Designing a minibinder against an Erythrobacteraceae response regulator

The target is a two-component response regulator from Erythrobacteraceae, or possibly one domain of it. The site is a helical face with both nonpolar and acidic side chains, bordered by a strand and loops.

Target sequence: MKPRILLLEDEPLILMDLELSAEDLGCEPVLATRVDDALDVLEKDHDIAVAVLDFTLPENCNCIPVARELERRAVPYLLHSGDLDRLREAIRSLDAPIIPKPANGRTVIERAIGLIQREPQPT

Starting binder, 84 residues: SKDARKVFGAMTGDQRAKMIRLLRENADKIVNTPDENFDLEIVQLAARIFAEVGIPPPLDLARAMLKFARKVFREKRAAKRAAQ

Structure prediction before any mutation:
């Protein structure tokens, strides 16, 4: 019943702020700190309703592989990123809302919830 | 509290002293910040504390710190309002 929200973030305090905000707003958070962890979640969990992706991850990794998998599955996502000027070309390839860092977790989760869409059920 | 025990238990006496100093130095700012900025100020203070004490927190410690600091400053905020 609770929407499942994938949170991809490597900074522990930011991730926990997002987790606590998601719980307060009635979501079930699913946590990942690395690209591989997020891809593993998506492979195993088909009920992810929306994702929040930190664009910049450790060791010059970025969230693009996760974003492409979300797009393939038609799962909405947003980017929560710093240093947007440096990353603008890579980010331009993605068609997703961007919330610059810093932002409070509640604002980020509220925006993510707003991306969840319901399609009419055929009768 | 359970969260306070986890935070303090992860630290030496010198690290606790640094944390207590940072909590005191930032108390007026956080107690007086608008409600919509409160949680972000707590995240930023927690980040400074862990950086100054030299602990990269695992997730359970990070969670405990946020819950601990939110409680401390919510209580201080409530006490200030009652005194006014």
């Amino acid at each position: 019943m609770k929407p499942r929200i994938l949170l991809l973030e490597d900074e522990p305090l930011i991730l926990m702020d997002l987790e606590l905000s998601a719980e307060d707003l009635g979501c079930e958070p699913v946590l990942a700190t690395r690209v591989d962890d997020a891809l593993d979640v998506l492979e195993k969990d088909h009920d992810i309703a929306v994702a929040v992706l930190d664009f910049t991850l450790p060791e010059n990794c970025n969230c693009i592989p996760v974003a492409r998998e979300l797009e393939r599955r038609a799962v909405p996502y947003l980017l929560h990123s710093g240093d947007l000027d440096r990353l603008r070309e890579a980010i331009r390839s993605l068609d997703a809302p961007i919330i610059p860092k810093p932002a409070n977790g509640r604002t980020v989760i509220e925006r993510a919830i707003g991306l969840i869409q319901r399609e009419p059920q055929p009768t | 509290s359970k969260d306070a025990r986890k935070v303090f238990g992860a630290m030496t006496g010198d690290q606790r002293a640094k944390m207590i100093r940072l909590l005191r130095e930032n108390a007026d700012k956080i107690v007086n910040t608008p409600d919509e900025n409160f949680d972000l100020e707590i995240v930023q203070l927690a980040a400074r504390i862990f950086a100054e004490v030299g602990i990269p927190p695992p997730l359970d410690l990070a969670r405990a710190m946020l819950k601990f600091a939110r409680k401390v400053f919510r209580e201080k905020r409530a006490a200030k309002r009652a005194a006014q």

All structures and binding effects here come from a prediction model, so they are presumably reasonable guesses but not measurements.

The binder's third and fourth helices face the target from Pro12 to Leu20, and also reach its loop at Pro102 to Asn104. Each step alters the working design, the best one so far. Swapped residues always belong to the binder.

1. What happens with Leu40→Val and Leu59→Ala? Leu40, in helix 3, rests on the target's Pro102 and Ala103, and Leu59, in helix 4, on its Pro12, Leu15 and Met16. The modelled interaction gets much weaker, and no reliable pose emerges. Both swaps shorten a nonpolar side chain, probably leaving gaps in two separate patches.

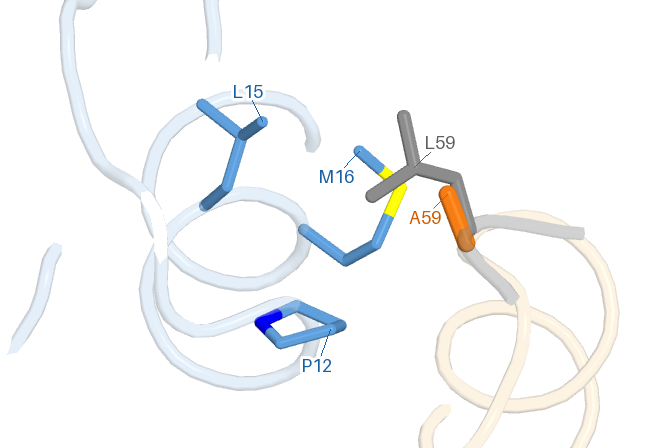
Leu59→Ala, laid onto the earlier pose near target Pro12, Leu15 and Met16, with the old side chain gray, the new one orange and target residues blue. Throughout, dashed lines are the polar contacts of just the one model drawn; some don't hold up in repeat predictions, and the text doesn't count them.

2. How do Ala62→Phe and Leu66→Phe fare? In helix 4, Ala62 meets the target's Pro12 and Leu13, while Leu66 lies against its Leu13, Met16, Asp17 and Leu20. The variant comes out far behind in the prediction, with its placement uncertain. Two aromatic rings may be too bulky where the helices approach closely.

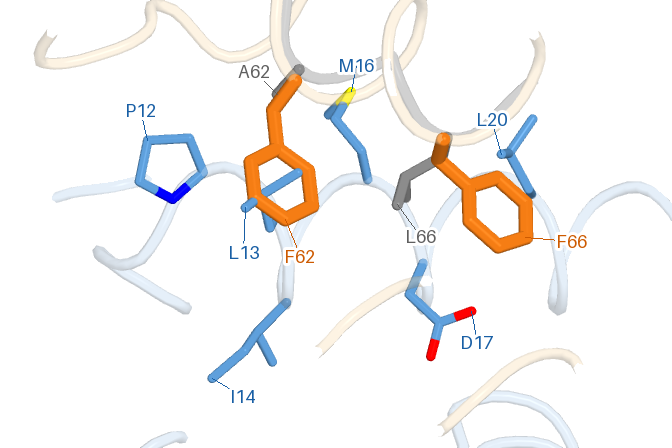
Leu66→Phe and Ala62→Phe, laid onto the earlier pose beside target Pro12, Leu13, Met16, Asp17 and Leu20.

3. What follows from Val43→Thr and Ala62→Val? Val43, in helix 3, leans on the target's Asp17, and Ala62 on its Pro12 and Leu13. The pair is predicted to diminish binding sharply, and the model settles on no arrangement. Threonine adds polarity and valine adds branched bulk, either of which could upset close packing.

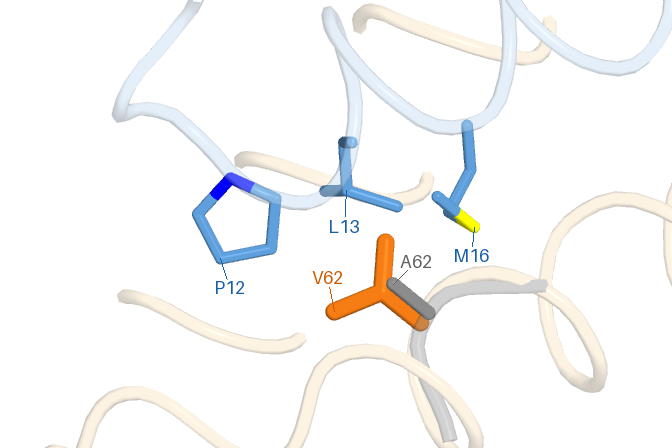
Ala62→Val, laid onto the earlier pose near target Pro12, Leu13 and Met16.

4. What about Glu36→Ala with Phe50→Tyr? Glu36, in a loop, grazes the target's Asn104, and Phe50, in helix 3, covers its Leu13. This design is predicted to bind far worse and has no dependable pose. Tyrosine's hydroxyl may be unwelcome beside a leucine, though losing the glutamate could also matter.

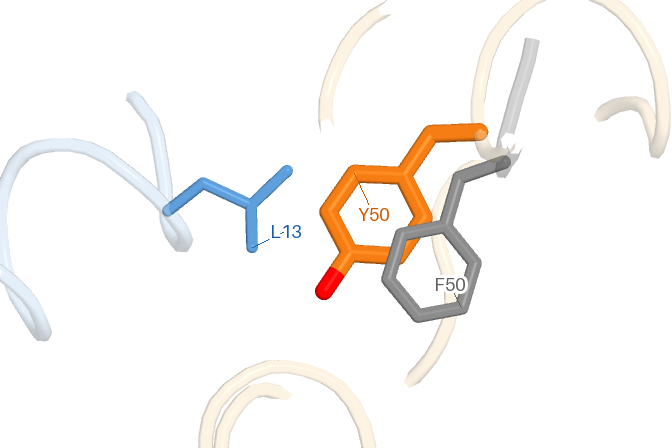
Phe50→Tyr, laid onto the earlier pose beside target Leu13.

5. Where do Ala51→Lys and Ala62→Val lead? Ala51, in helix 3, has no lasting target contact, while Ala62 sits against the target's Pro12 and Leu13. The modelled interaction becomes much weaker, without a trustworthy pose. Every enlargement of Ala62 so far accompanies a large loss, which suggests a tight space, though each comes with a second swap.

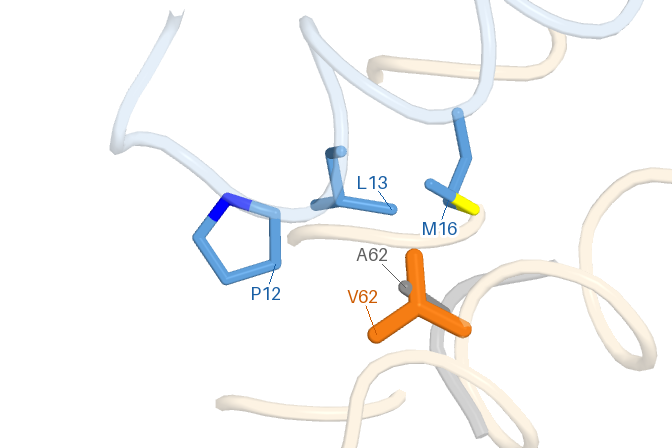
Ala62→Val with target Pro12, Leu13 and Met16.

6. What is the effect of Phe50→Met and Leu66→Ala? Both original residues touch the target's Leu13, and Leu66 also reaches its Met16, Asp17 and Leu20. In the prediction the variant falls far behind and cannot be placed reliably. Exchanging a ring for a flexible chain while trimming leucine to a methyl group probably hollows out the nonpolar center.

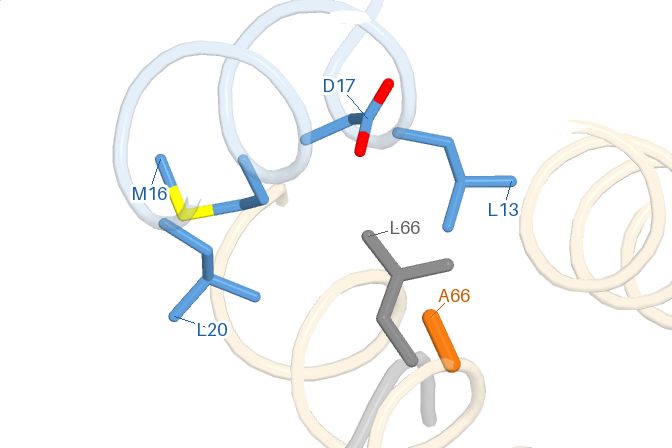
Leu66→Ala, laid onto the earlier pose near target Leu13, Met16, Asp17 and Leu20.

7. How does the binder respond to Arg5→Lys and Pro58→Thr? Neither Arg5, in helix 1, nor Pro58, in the loop before helix 4, touches the target consistently. Together the swaps are predicted to boost binding, and both enter the working design. Lys5 stays clear of the target, while Thr58 brushes its Pro12. The binder's Asp39 also no longer lies near the like charge of target Asp17. A more adaptable loop may let the binder settle with less repulsion, but neither swap can be credited alone.

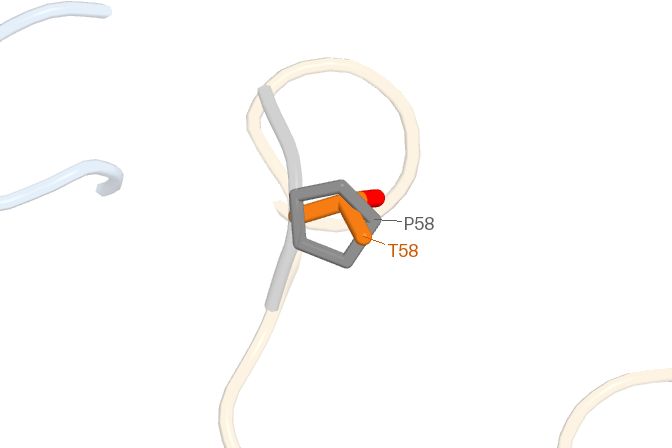
Pro58→Thr, with no target residue close enough to be drawn.

8. What do Ala46→Thr and Arg70→Tyr do? Ala46, in helix 3, touches the target's Leu13, and Arg70, in helix 4, forms a salt bridge with its Asp17 and lies on its Leu20. The modelled interaction gets far weaker. Thr46 still meets Leu13, but Tyr70 offers only a hydrogen bond to Asp17, and the binder's Leu40 slips off target Ala103. A neutral ring is probably a poor substitute for a positive charge on this acidic surface, and threonine may add crowding.

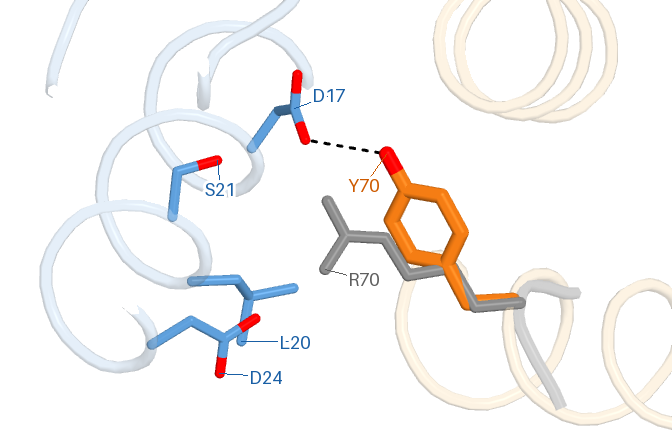
Arg70→Tyr with target Asp17, Leu20, Ser21 and Asp24.

9. How do Gln44→Met and Arg63→Lys turn out? Gln44, in helix 3, skims the target's Pro102, while Arg63, in helix 4, lies along its Met16 and pairs with its Glu19. The variant is predicted to bind much worse, and its pose is uncertain. Lysine keeps the charge but lacks arginine's reach and flat, hydrogen-bonding tip, which may matter here. The methionine could share the blame.

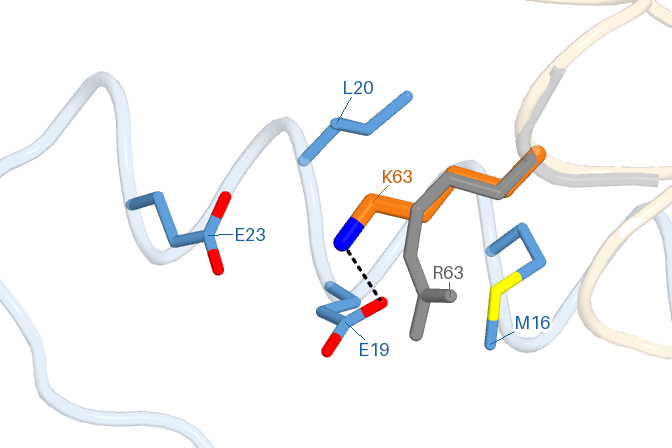
Arg63→Lys with target Met16, Glu19, Leu20 and Glu23.

10. What comes of Val53→Ile and Met65→Phe? Val53, in helix 3, and Met65, in helix 4, make no regular contact with the target. This variant comes out ahead in the prediction and becomes the working design. Neither new residue engages the target steadily, and the binder's Leu66 loses touch with target Leu20, so the contacts do not explain the gain. The new side chains may pack better within the binder.

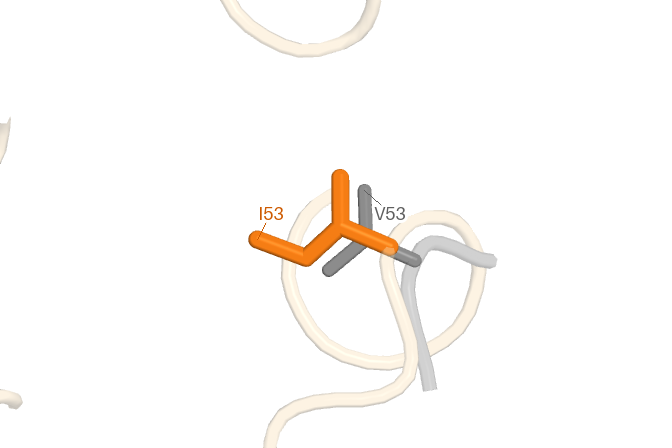
Val53→Ile, with no target residue near enough to be drawn.

11. What results from Asn37→Lys and Lys71→Glu? Asn37, in a loop, lightly touches the target's Asn104, and Lys71, in helix 4, has no steady partner there. The pair is predicted to diminish binding. Lys37 keeps the light touch and Glu71 gains no contact, so the cause is unclear. A negative charge beside the binder's Arg70 might be unfavorable near an acidic target helix.

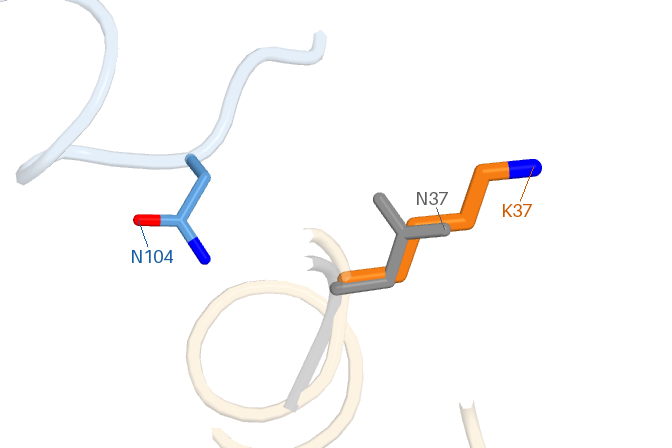
Asn37→Lys beside target Asn104.

12. And Thr33→Ser with Asn37→Lys? Both are binder loop positions: Thr33 has no persistent target contact, and Asn37 just reaches the target's Asn104. The modelled interaction gets much weaker, with no clear pose. Lys37 appears in both this loss and the previous one, so it may disturb the loop, although serine could do so too.

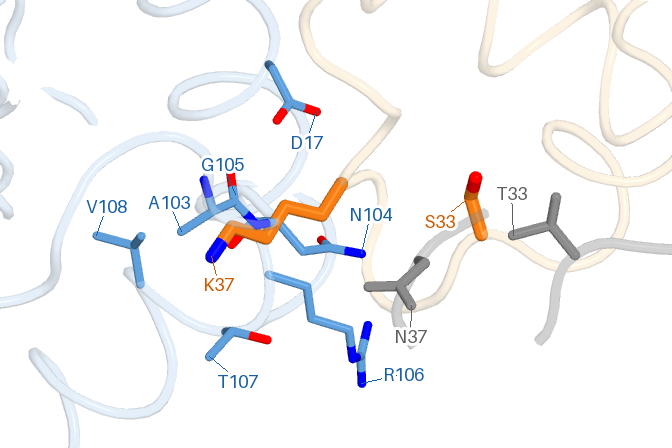
Asn37→Lys and Thr33→Ser, laid onto the earlier pose near target Asp17 and Ala103 through Val108.

13. How do Val43→Thr and Thr58→Glu compare with the working design? Val43 rests on the target's Asp17, and Thr58 brushes its Pro12. The new version is predicted to bind worse. Thr43 now meets Leu13, while Glu58 still brushes Pro12. The binder's Pro57 gains target Leu13 and its Leu66 regains Leu20, but its Arg70 loses both Leu20 and a salt bridge that the working design makes to Asp24. The shift probably costs more than the added packing repays.

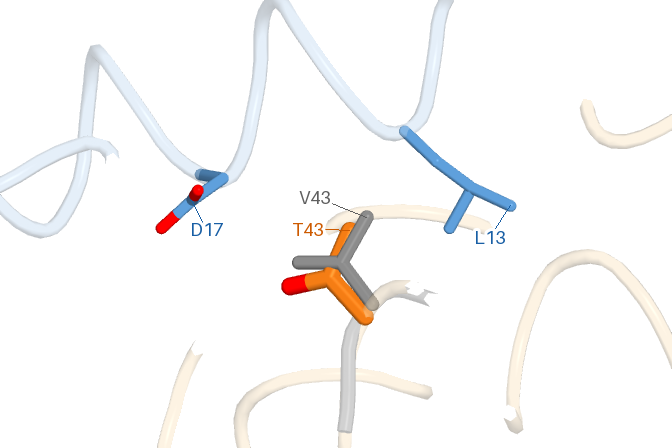
Val43→Thr with target Leu13 and Asp17.

14. What happens after Glu36→Gln and Leu66→Lys? Glu36 now has a backbone hydrogen bond with the target's Asn104, and Leu66 nestles among its Leu13, Met16 and Asp17. The variant lands far behind in the prediction, with no convincing placement. Glutamine could in principle keep a backbone bond, so the likelier cost is a charge buried between nonpolar side chains, even with Asp17 nearby.

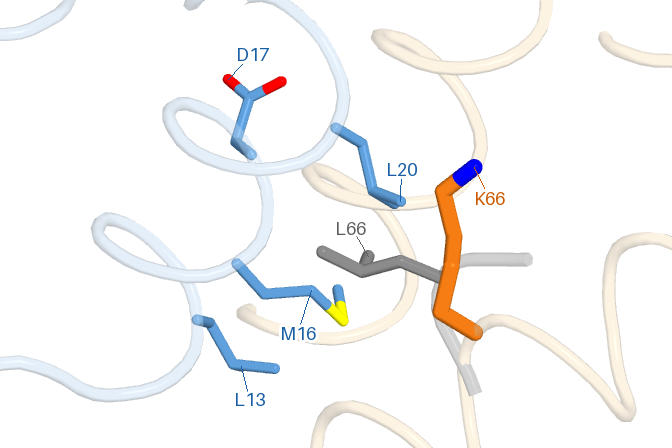
Leu66→Lys among target Leu13, Met16, Asp17 and Leu20.

15. What do Glu41→Leu and Ala51→Ser bring? Both positions lie in helix 3 without stable target contacts. Predicted binding is essentially unchanged, so neither swap is kept. The new residues also stay off the target, though the binder's Leu66 regains target Leu20. These positions seem to tolerate this pair because they lie outside the contact surface.

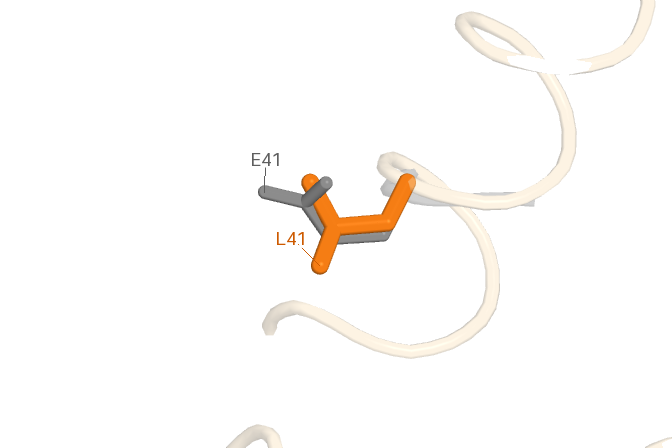
Glu41→Leu, with no target residue close enough to appear.

16. What is the outcome of Ala46→Gly and Leu66→Asn? Ala46 contacts the target's Leu13, and Leu66 its Leu13, Met16 and Asp17. The swaps are predicted to diminish binding greatly, leaving the pose unresolved. Glycine removes a methyl group and can loosen a helix, while asparagine is polar, so both probably deprive Leu13 of nonpolar cover.

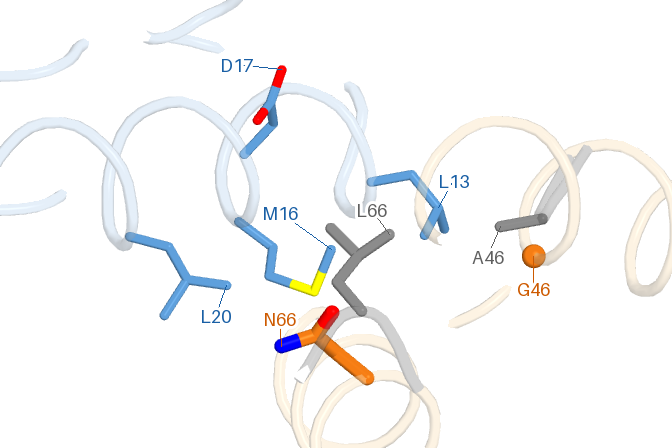
Leu66→Asn and Ala46→Gly with target Leu13, Met16, Asp17 and Leu20.

17. How do Leu59→Ile and Leu66→Ile perform? Leu59 fits against the target's Pro12, Leu15 and Met16, and Leu66 against its Leu13, Met16 and Asp17. The design is predicted to bind far worse. Ile59 loses Leu15, and Ile66 keeps Leu13 but trades Met16 and Asp17 for Leu20. The binder's Val43 gains target Leu13, while its Ala62 loses a contact with Met16. Isoleucine matches leucine's size but branches nearer the backbone, suggesting that shape matters as well as nonpolar character.

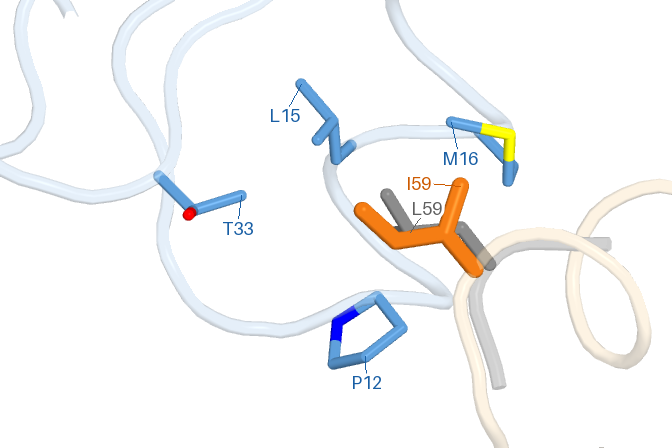
Leu59→Ile with target Pro12, Leu15, Met16 and Thr33.

18. What follows from Pro57→Glu and Thr58→Glu? Both loop residues make only glancing contact with the target's Pro12. The modelled interaction gets much weaker. Glu57 presses on Pro12 and Leu13, Glu58 stays marginal, and the binder's Leu59 loses target Leu15. Negative charge probably suits this nonpolar edge poorly, and removing proline may loosen the loop.

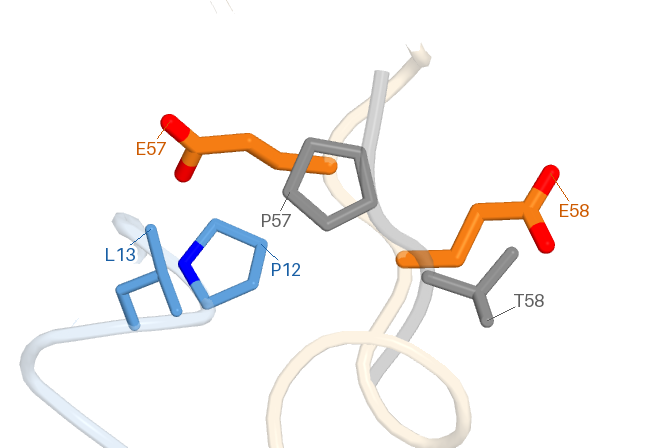
Pro57→Glu and Thr58→Glu beside target Pro12 and Leu13.

The best design is the one from step 10, carrying Arg5→Lys, Pro58→Thr, Val53→Ile and Met65→Phe. It is predicted to bind far better than the start, and its interface is modelled with confidence.

Final binder: SKDAKKVFGAMTGDQRAKMIRLLRENADKIVNTPDENFDLEIVQLAARIFAEIGIPPTLDLARAFLKFARKVFREKRAAKRAAQ

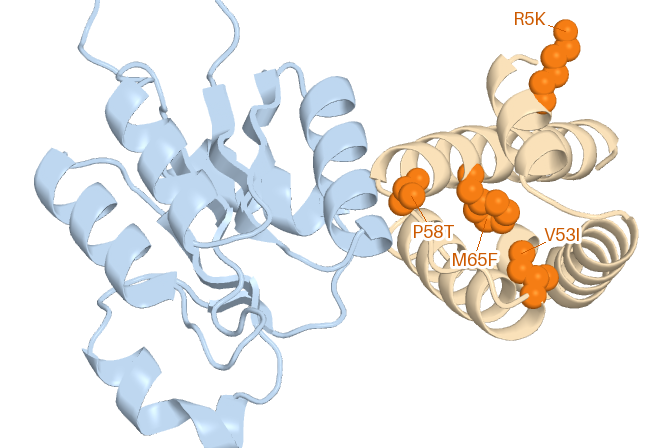
The final complex, with the target pale blue, the binder pale orange and side chains that differ from the start as orange spheres.

What does this target want from a binder? Since every swap comes in a pair, single-position preferences are inferences. The predictions favor a closely fitted nonpolar center over the target's Pro12, Leu13, Leu15 and Met16, with binder leucines at 59 and 66, phenylalanine at 50 and small alanines at 46 and 62. Beside it, the binder's Val43 rests on target Asp17 and its Lys67 on Leu20. On the target's Pro102 to Asn104 loop, the favored design places Leu40 and a backbone hydrogen bond from Glu36.

The acidic rim appears to suit arginines, with the binder's Arg63 pairing with target Glu19 and its Arg70 with Asp17 and Asp24. The predictions disfavor resizing, rebranching or adding polarity to the central side chains, replacing those arginines, and putting glutamate at 57 or 58 or lysine at 37. The predicted gains come from swaps outside the main contact surface that leave these side chains in place.